The target is a response regulator from Ensifer.

Target sequence: MFVTEGRSVLVLEDEPIIALDLEELLAEAGFEIVQVFSACADAAAWLEANTPQLGILDPRVRDGFCTSIAQTLLERSVPFIVYSGQAPAPDDETSSVFSKGIFLTKPCRPDILLNAIATETLRTG

Starting nanobody, numbered sequentially along its chain: QVQLVESGGGLVQAGGSLRLSCTASGRTTIIEAMAWFRQAPGKERDRVSAIDLDKGRTWYHDSVKGRFTISRDNAKNTVYLQMNSLKPEDTAVYYCAAAFEDEDGVPEFRFYWGQGTQVTVSS

Co-folded model of the target and the binder:
């Protein structure tokens, strides 16, 4: 199996209905490998051995703010979408790393989300 | 392994009703949510309805609100979609899907899909 030819996504989402909807949408967009974690610690463990081509991050999940996940993706030049019910507070240092991603508010129309996914996964290299 | 089997599809005249069933089988699996999707020929698959099985919250696509009802039979490990006032545009293959958190090894959400059941609404 490999991420170099297969398109893979890391998803942080702790609501199971939203997770299911995202998995279906991502499969439609051509992602064959969709890893969905409801906790930052589990995503962090996965990232020790893996790098996705895209992140879709609720900034706050079961174990709190996932600043370290966003930072890791940024350091590896992996684009990410912040998929949140509300914007992070502007004066919170954790919110500065999330601002490096594209922000979309839940709920989001499928076509808007698919367009954001397509835009962020355009190849540069 | 979880296996989902849909039933209850068929041919019905516009204005009629059908009840779809989705039965989950698989030992020791706690399903956290179930949803119904539908796909007409040449179209994208759309989520029709969903239920959070822990919290009981339900969701409906706008095109079916007031006509379709999702429910659960706790005794039968089964989720239903009651479809009333059916219209020709409801014609599609209907799929049941489930989400559960697999806590063996690294915890992550996993997803299962049924094989689909055809619903045809004639005018």
């Amino acid at each position: 199996m490999f991420v170099t030819e297969g398109r893979s996504v890391l998803v942080l989402e702790d609501e199971p209905i939203i997770a299911l909807d995202l998995e279906e949408l991502l499969a439609e967009a051509g992602f064959e490998i969709v890893q969905v974690f409801s906790a930052c610690a589990d995503a962090a463990a996965w990232l020790e051995a893996n790098t996705p081509q895209l992140g879709i991050l609720d900034p706050r999940v079961r174990d709190g703010f996932c600043t370290s996940i966003a930072q890791t993706l940024l350091e590896r030049s992996v684009p990410f979408i912040v998929y949140s019910g509300q914007a992070p507070a502007p004066d919170d240092e954790t919110s500065s790393v999330f601002s490096k991603g594209i922000f979309l508010t839940k709920p989001c129309r499928p076509d808007i989300l698919l367009n954001a996914i397509a835009t962020e996964t355009l190849r540069t290299g | 392994q979880v296996q989902l089997v849909e039933s209850g599809g068929g041919l019905v005249q516009a204005g009629g009703s059908l009840r779809l069933s989705c039965t989950a089988s698989g030992r020791t699996t706690i399903i956290e949510a179930m949803a119904w999707f539908r796909q007409a020929p040449g179209k994208e698959r759309d989520r029709v309805s969903a239920i959070d099985l822990d919290k009981g919250r339900t969701w409906y696509h706008d095109s079916v609100k007031g006509r379709f009802t999702i429910s659960r039979d706790n005794a039968k490990n089964t989720v239903y979609l009651q479809m009333n006032s059916l219209k020709p545009e409801d014609t599609a293959v209907y799929y049941c899907a489930a989400a559960f958190e697999d806590e063996d090894g690294v915890p992550e959400f996993r997803f299962y899909w049924g094989q689909g059941t055809q619903v045809t609404v004639s005018s």

All structures and outcomes here are computed predictions, and none has been confirmed by experiment.

## Variant 1: Glu32Val/Ala33Met/Ala97Ile

In terms of binding the target, Glu32Val/Ala33Met/Ala97Ile is predicted to make the binder far inferior to the starting design, which remains the baseline. Originally, binder Glu32 and Ala33 in CDR1 rest against target Pro16, and Ala97 in CDR3 against target Leu20. The variant cannot be placed reliably on the target. Enlarging two contacting alanines may crowd the interface, though no single mutation can be blamed.

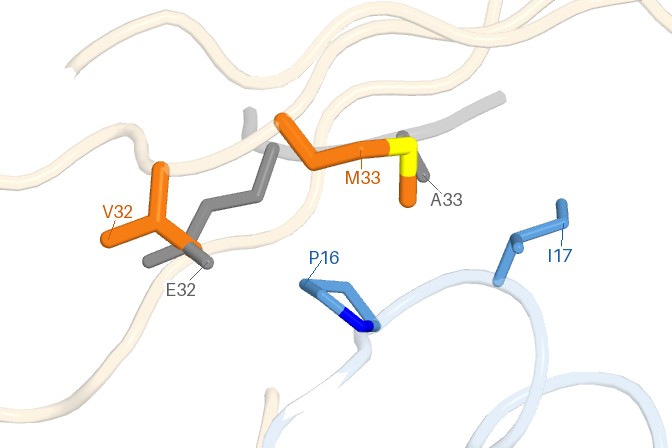
Ala33Met and Glu32Val beside target Pro16 and Ile17, with old side chains gray, new ones orange and target residues blue. Dashes in these pictures mark polar contacts in a single prediction; the description keeps to bonds found in a majority of the models.

## Variant 2: Glu108Ile

The predicted consequence of Glu108Ile for complex formation is a large loss. This CDR3 position lies against target Phe37 with either side chain, so an aromatic neighbor does not necessarily call for a hydrophobic partner. Elsewhere, binder Arg57 loses its salt bridge to target Glu15, which may contribute.

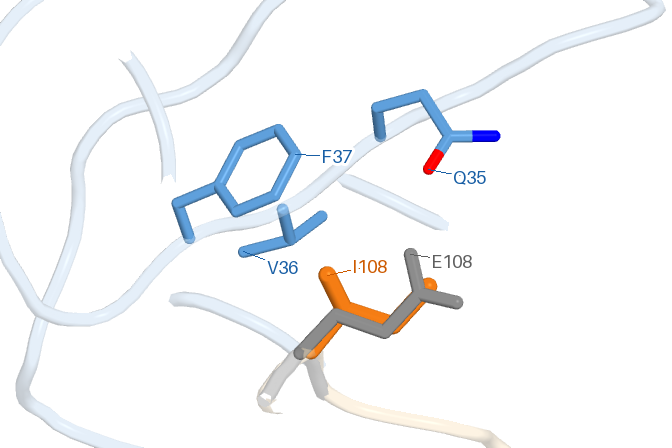
Glu108Ile beside target Gln35, Val36 and Phe37.

## Variant 3: Phe109Tyr

Given Phe109Tyr, binding is expected to be greatly diminished. Binder Phe109 in CDR3 sits among target Asp14, Pro16, Ala19, Val36 and Ser38, sharing a main-chain hydrogen bond with Val36. Tyrosine keeps most of this and hydrogen-bonds to the Asp14 backbone. The new bond may not repay the cost of fitting a hydroxyl into a snug site and stripping it of water.

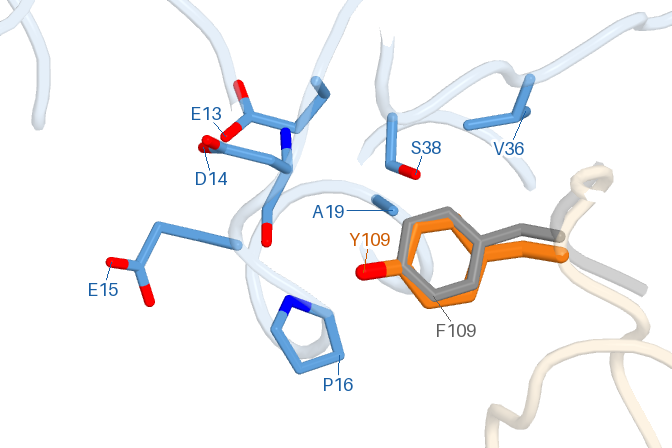
Phe109Tyr among target Asp14, Pro16, Ala19, Val36 and Ser38.

## Variant 4: Ala33Pro/Ile51Val/Glu101Gly

If the binder undergoes Ala33Pro/Ile51Val/Glu101Gly, the complex is predicted to form far less readily. In the baseline, binder Ala33 touches target Pro16, Ile51 in CDR2 grazes target Ile17, and Glu101 in CDR3 makes a hydrogen bond to target Ser38 and a salt bridge to target Arg62. No dependable binding mode emerges afterward. Glycine cannot supply those side-chain bonds, and proline may distort CDR1, but the effects are not separable.

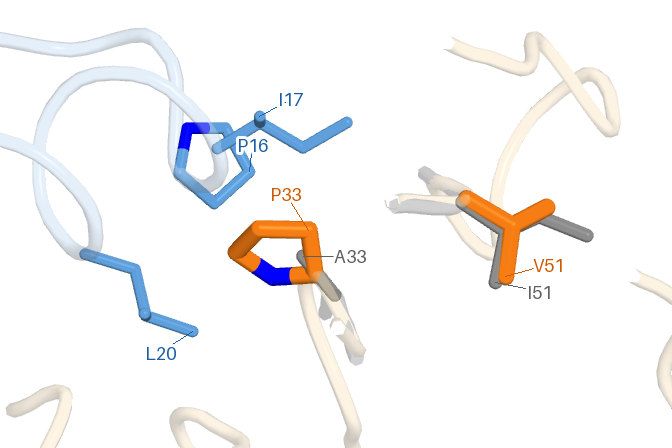
Ala33Pro and Ile51Val laid onto the baseline pose, near target Pro16, Ile17 and Leu20.

## Variant 5: Glu101Thr/Val106Pro/Phe109Tyr

Glu101Thr/Val106Pro/Phe109Tyr makes the binder inferior to the baseline in predicted binding. Within CDR3, Thr101 gives up the bonds to target Ser38 and Arg62, Pro106 loses valine's contact with target Phe37, and Tyr109 again reaches the backbone of target Asp14. The setback is milder than with Phe109Tyr alone, a difference the contacts do not explain.

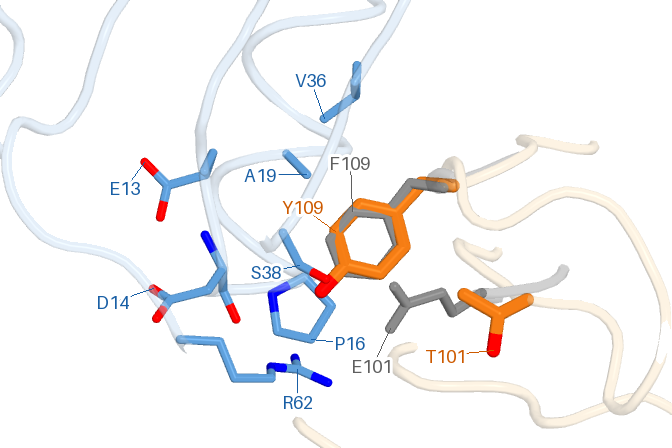
Phe109Tyr and Glu101Thr with target Asp14, Pro16, Val36, Ser38 and Arg62.

## Variant 6: Arg110Asn

For Arg110Asn, the computed effect on complex formation is a loss. Neither residue at this CDR3 position touches the target consistently. However, binder Pro107 gains backbone hydrogen bonds to target Ser38, while binder Arg57 loses its salt bridge to target Glu15. The effect is probably indirect, perhaps through the shape of the loop.

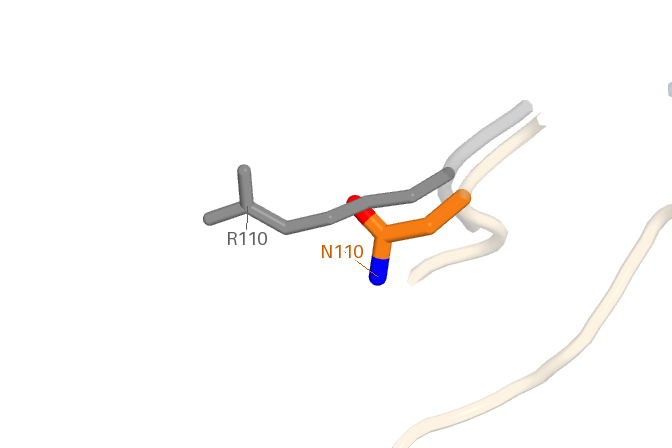
Arg110Asn, with no target residue near enough to be drawn.

## Variant 7: Glu101Thr/Pro107Ile/Phe111Leu

With Glu101Thr/Pro107Ile/Phe111Leu, the expected binding is sharply diminished. In the baseline CDR3, Glu101 bonds to target Ser38 and Arg62, Pro107 leans on target Asp42, and Phe111 spans target Ala19, Leu20, Glu23 and Val36. The variant's position on the target is uncertain. Leucine may cover that patch less well than an aromatic ring, although the other mutations could matter as much.

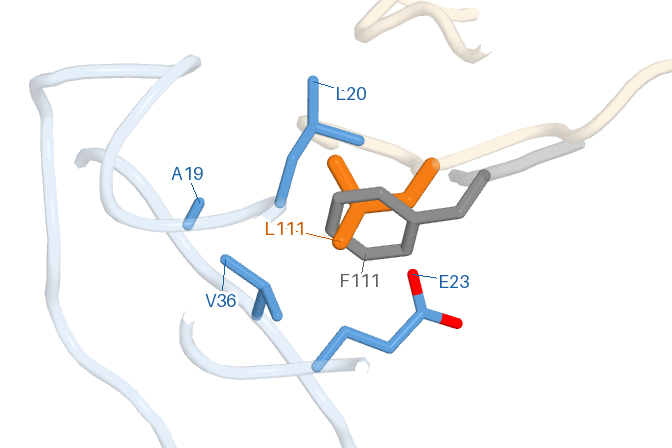
Phe111Leu facing target Ala19, Leu20, Glu23 and Val36.

## Variant 8: Asp52Leu

Once the binder carries Asp52Leu, the complex is expected to form much less readily. Binder Asp52 in CDR2 lies near target Glu15, an apparent repulsion, yet removing the charge leaves no convincing complex. The aspartate may help organize its own loop, where Lys55 and Arg57 both pair with target Glu15.

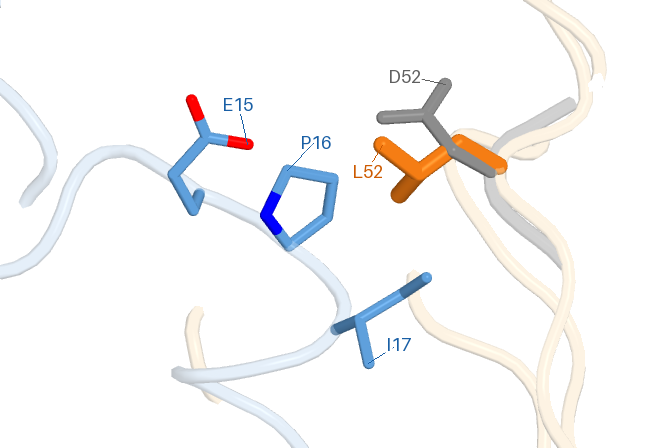
Asp52Leu laid onto the baseline pose, near target Glu15, Pro16 and Ile17.

## Variant 9: Ala35Tyr/Ala50Gln/Glu108Tyr

As a binder, the Ala35Tyr/Ala50Gln/Glu108Tyr variant is predicted to be far inferior to the baseline. Beforehand, Ala35 in CDR1 brushes target Leu20, Ala50 in CDR2 meets target Ile17, and binder Glu108 meets target Phe37. Afterward, no trustworthy arrangement is found. All three side chains grow, making crowding a plausible cause.

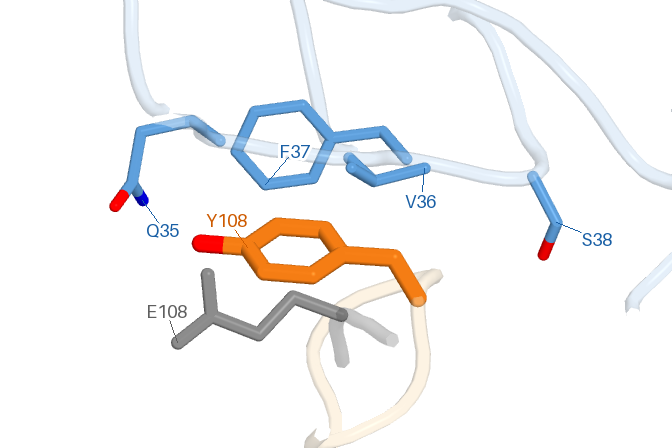
Glu108Tyr laid onto the baseline pose, beside target Gln35, Val36, Phe37 and Ser38.

## Variant 10: Pro107Asn

The modelled consequence of Pro107Asn for complex formation is a gain, and this variant becomes the baseline. Proline at this CDR3 position only rests against target Asp42. Asparagine touches target Ser38, Ala39 and Asp42, bonds to Ser38 through its backbone, and hydrogen-bonds to target Asp42 and Arg62. Its amide can both donate and accept, which appears to suit this polar patch and outweigh the lost hydrogen bond from binder Arg47 to the backbone of target Ile17.

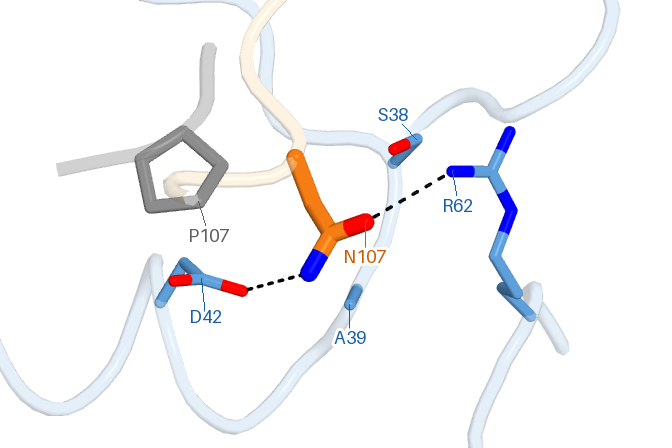
Pro107Asn with target Ser38, Ala39, Asp42 and Arg62.

## Variant 11: Glu32Gln

Given Glu32Gln, binding is expected to be essentially unaltered, and the mutation is not kept. Both side chains lie against target Pro16, suggesting that this CDR1 contact does not depend on a negative charge.

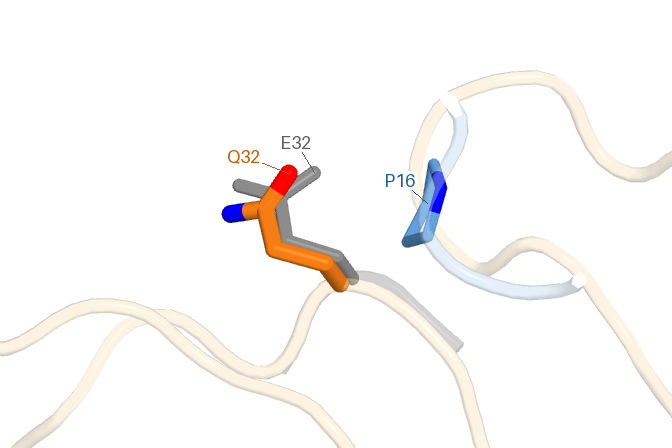
Glu32Gln next to target Pro16.

## Variant 12: Ala50Val

If the binder takes on Ala50Val, the complex is predicted to form far less readily. Valine preserves the CDR2 contact with target Ile17, but the binder's framework Phe37 and CDR3 Ala97 both lose touch with target Leu20. The added methyl groups may wedge the target helix away from the binder.

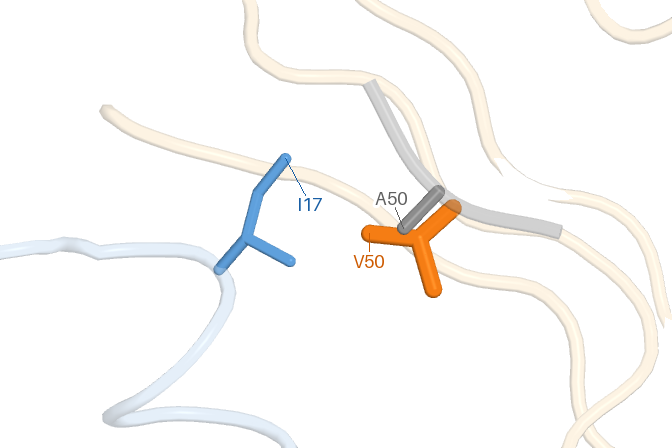
Ala50Val next to target Ile17.

## Variant 13: Glu32Leu/Ala99Val/Val106Pro

In terms of predicted binding, Glu32Leu/Ala99Val/Val106Pro makes the binder superior to the baseline, and all three mutations are carried forward with Pro107Asn. Binder Leu32 retains the contact with target Pro16. In CDR3, Val99 reaches target Pro16 as well as Leu20, where alanine reaches only Leu20. Binder Pro106 settles against target Asp42, whereas valine in the preceding baseline merely skims target Phe37 and Asp42.

Binder Asn107 also gains a backbone hydrogen bond to target Asp42, while binder Ala33 leaves target Pro16. Fuller nonpolar packing and a stiffer loop may both help, but the credit belongs to the set.

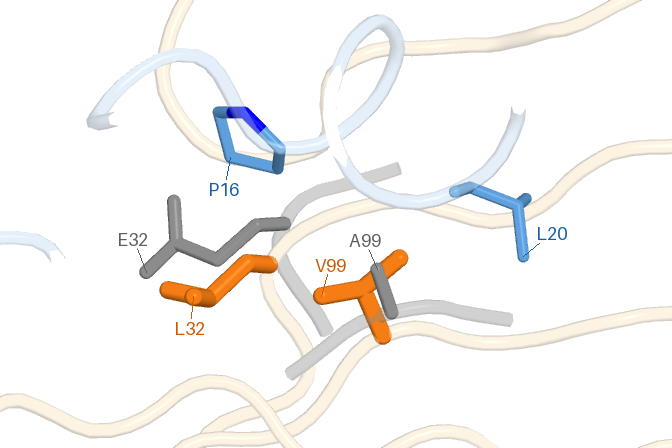
Ala99Val and Glu32Leu with target Pro16 and Leu20.

## Variant 14: Val99Leu

For complex formation, Val99Leu brings a large predicted loss. Binder Val99 fits against target Pro16 and Leu20, while the leucine variant has no well-defined placement. The space seems to accept alanine or valine but not a longer side chain.

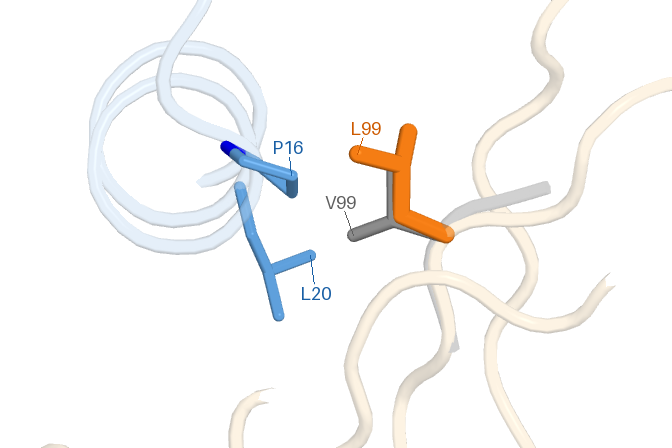
Val99Leu laid onto the baseline pose, near target Pro16 and Leu20.

## Variant 15: Ala33Tyr/Ile51Ala/Phe109Trp

With Ala33Tyr/Ile51Ala/Phe109Trp, much weaker binding is expected. In the baseline, binder Ala33 now contacts target Ile17, which binder Ile51 only grazes, and binder Phe109 occupies its site between target Pro16 and Val36. The variant yields no reliable complex. Either larger ring could overfill its space, or Ala51 could weaken support for CDR2.

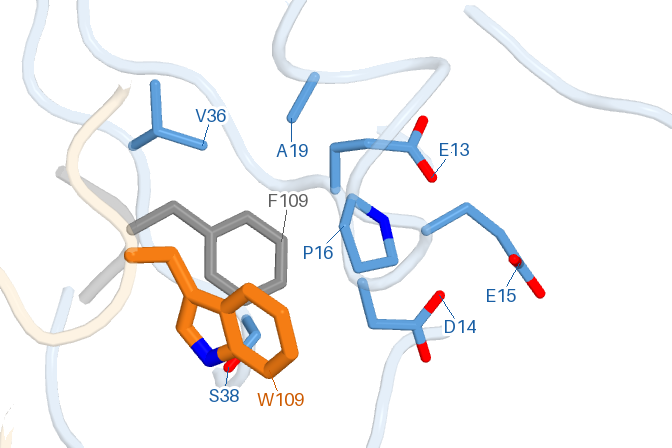
Phe109Trp laid onto the baseline pose, among target Asp14, Pro16, Ala19, Val36 and Ser38.

## The final design and the target's preferences

The best design is variant 13, which carries Glu32Leu/Ala99Val/Val106Pro/Pro107Asn. It has a confidently modelled interface and is predicted to bind far better than the starting nanobody.

Final sequence: QVQLVESGGGLVQAGGSLRLSCTASGRTTIILAMAWFRQAPGKERDRVSAIDLDKGRTWYHDSVKGRFTISRDNAKNTVYLQMNSLKPEDTAVYYCAAVFEDEDGPNEFRFYWGQGTQVTVSS

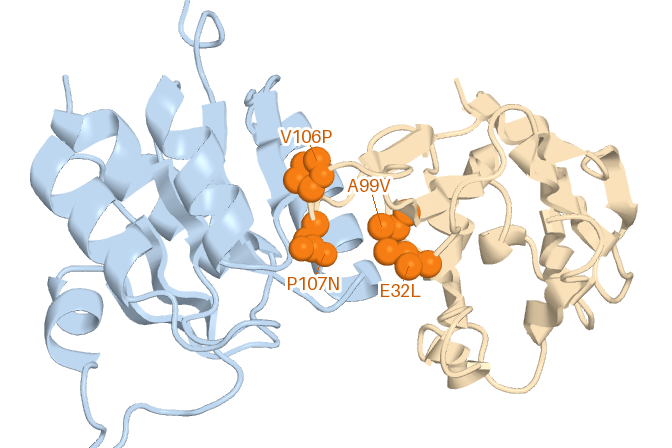
The final complex, with the target pale blue, the binder pale orange and side chains that differ from the start as orange spheres.

The predictions favor a closely fitted, largely nonpolar surface over the target helix bearing Pro16, Ile17, Ala19 and Leu20. Binder Phe109 and Phe111 bridge this helix and target Val36, while framework Phe37 and Trp113 cover target Leu20 and framework Arg47 pairs with target Asp21. Nearby binder positions do best with compact side chains: alanine at 50, probably alanine at 33 and 97, and nothing longer than valine at 99. Position 32 accepts glutamate, glutamine or leucine.

Around target Ser38 and Asp42, the predictions favor hydrogen bonding from binder Asn107, flanked by Glu108 and, in the best combination, Pro106. They disfavor enlarging binder Ala50 or Phe109, making Asp52 or Glu108 hydrophobic, and exchanging Arg110 for asparagine even though it makes no consistent contact with the target.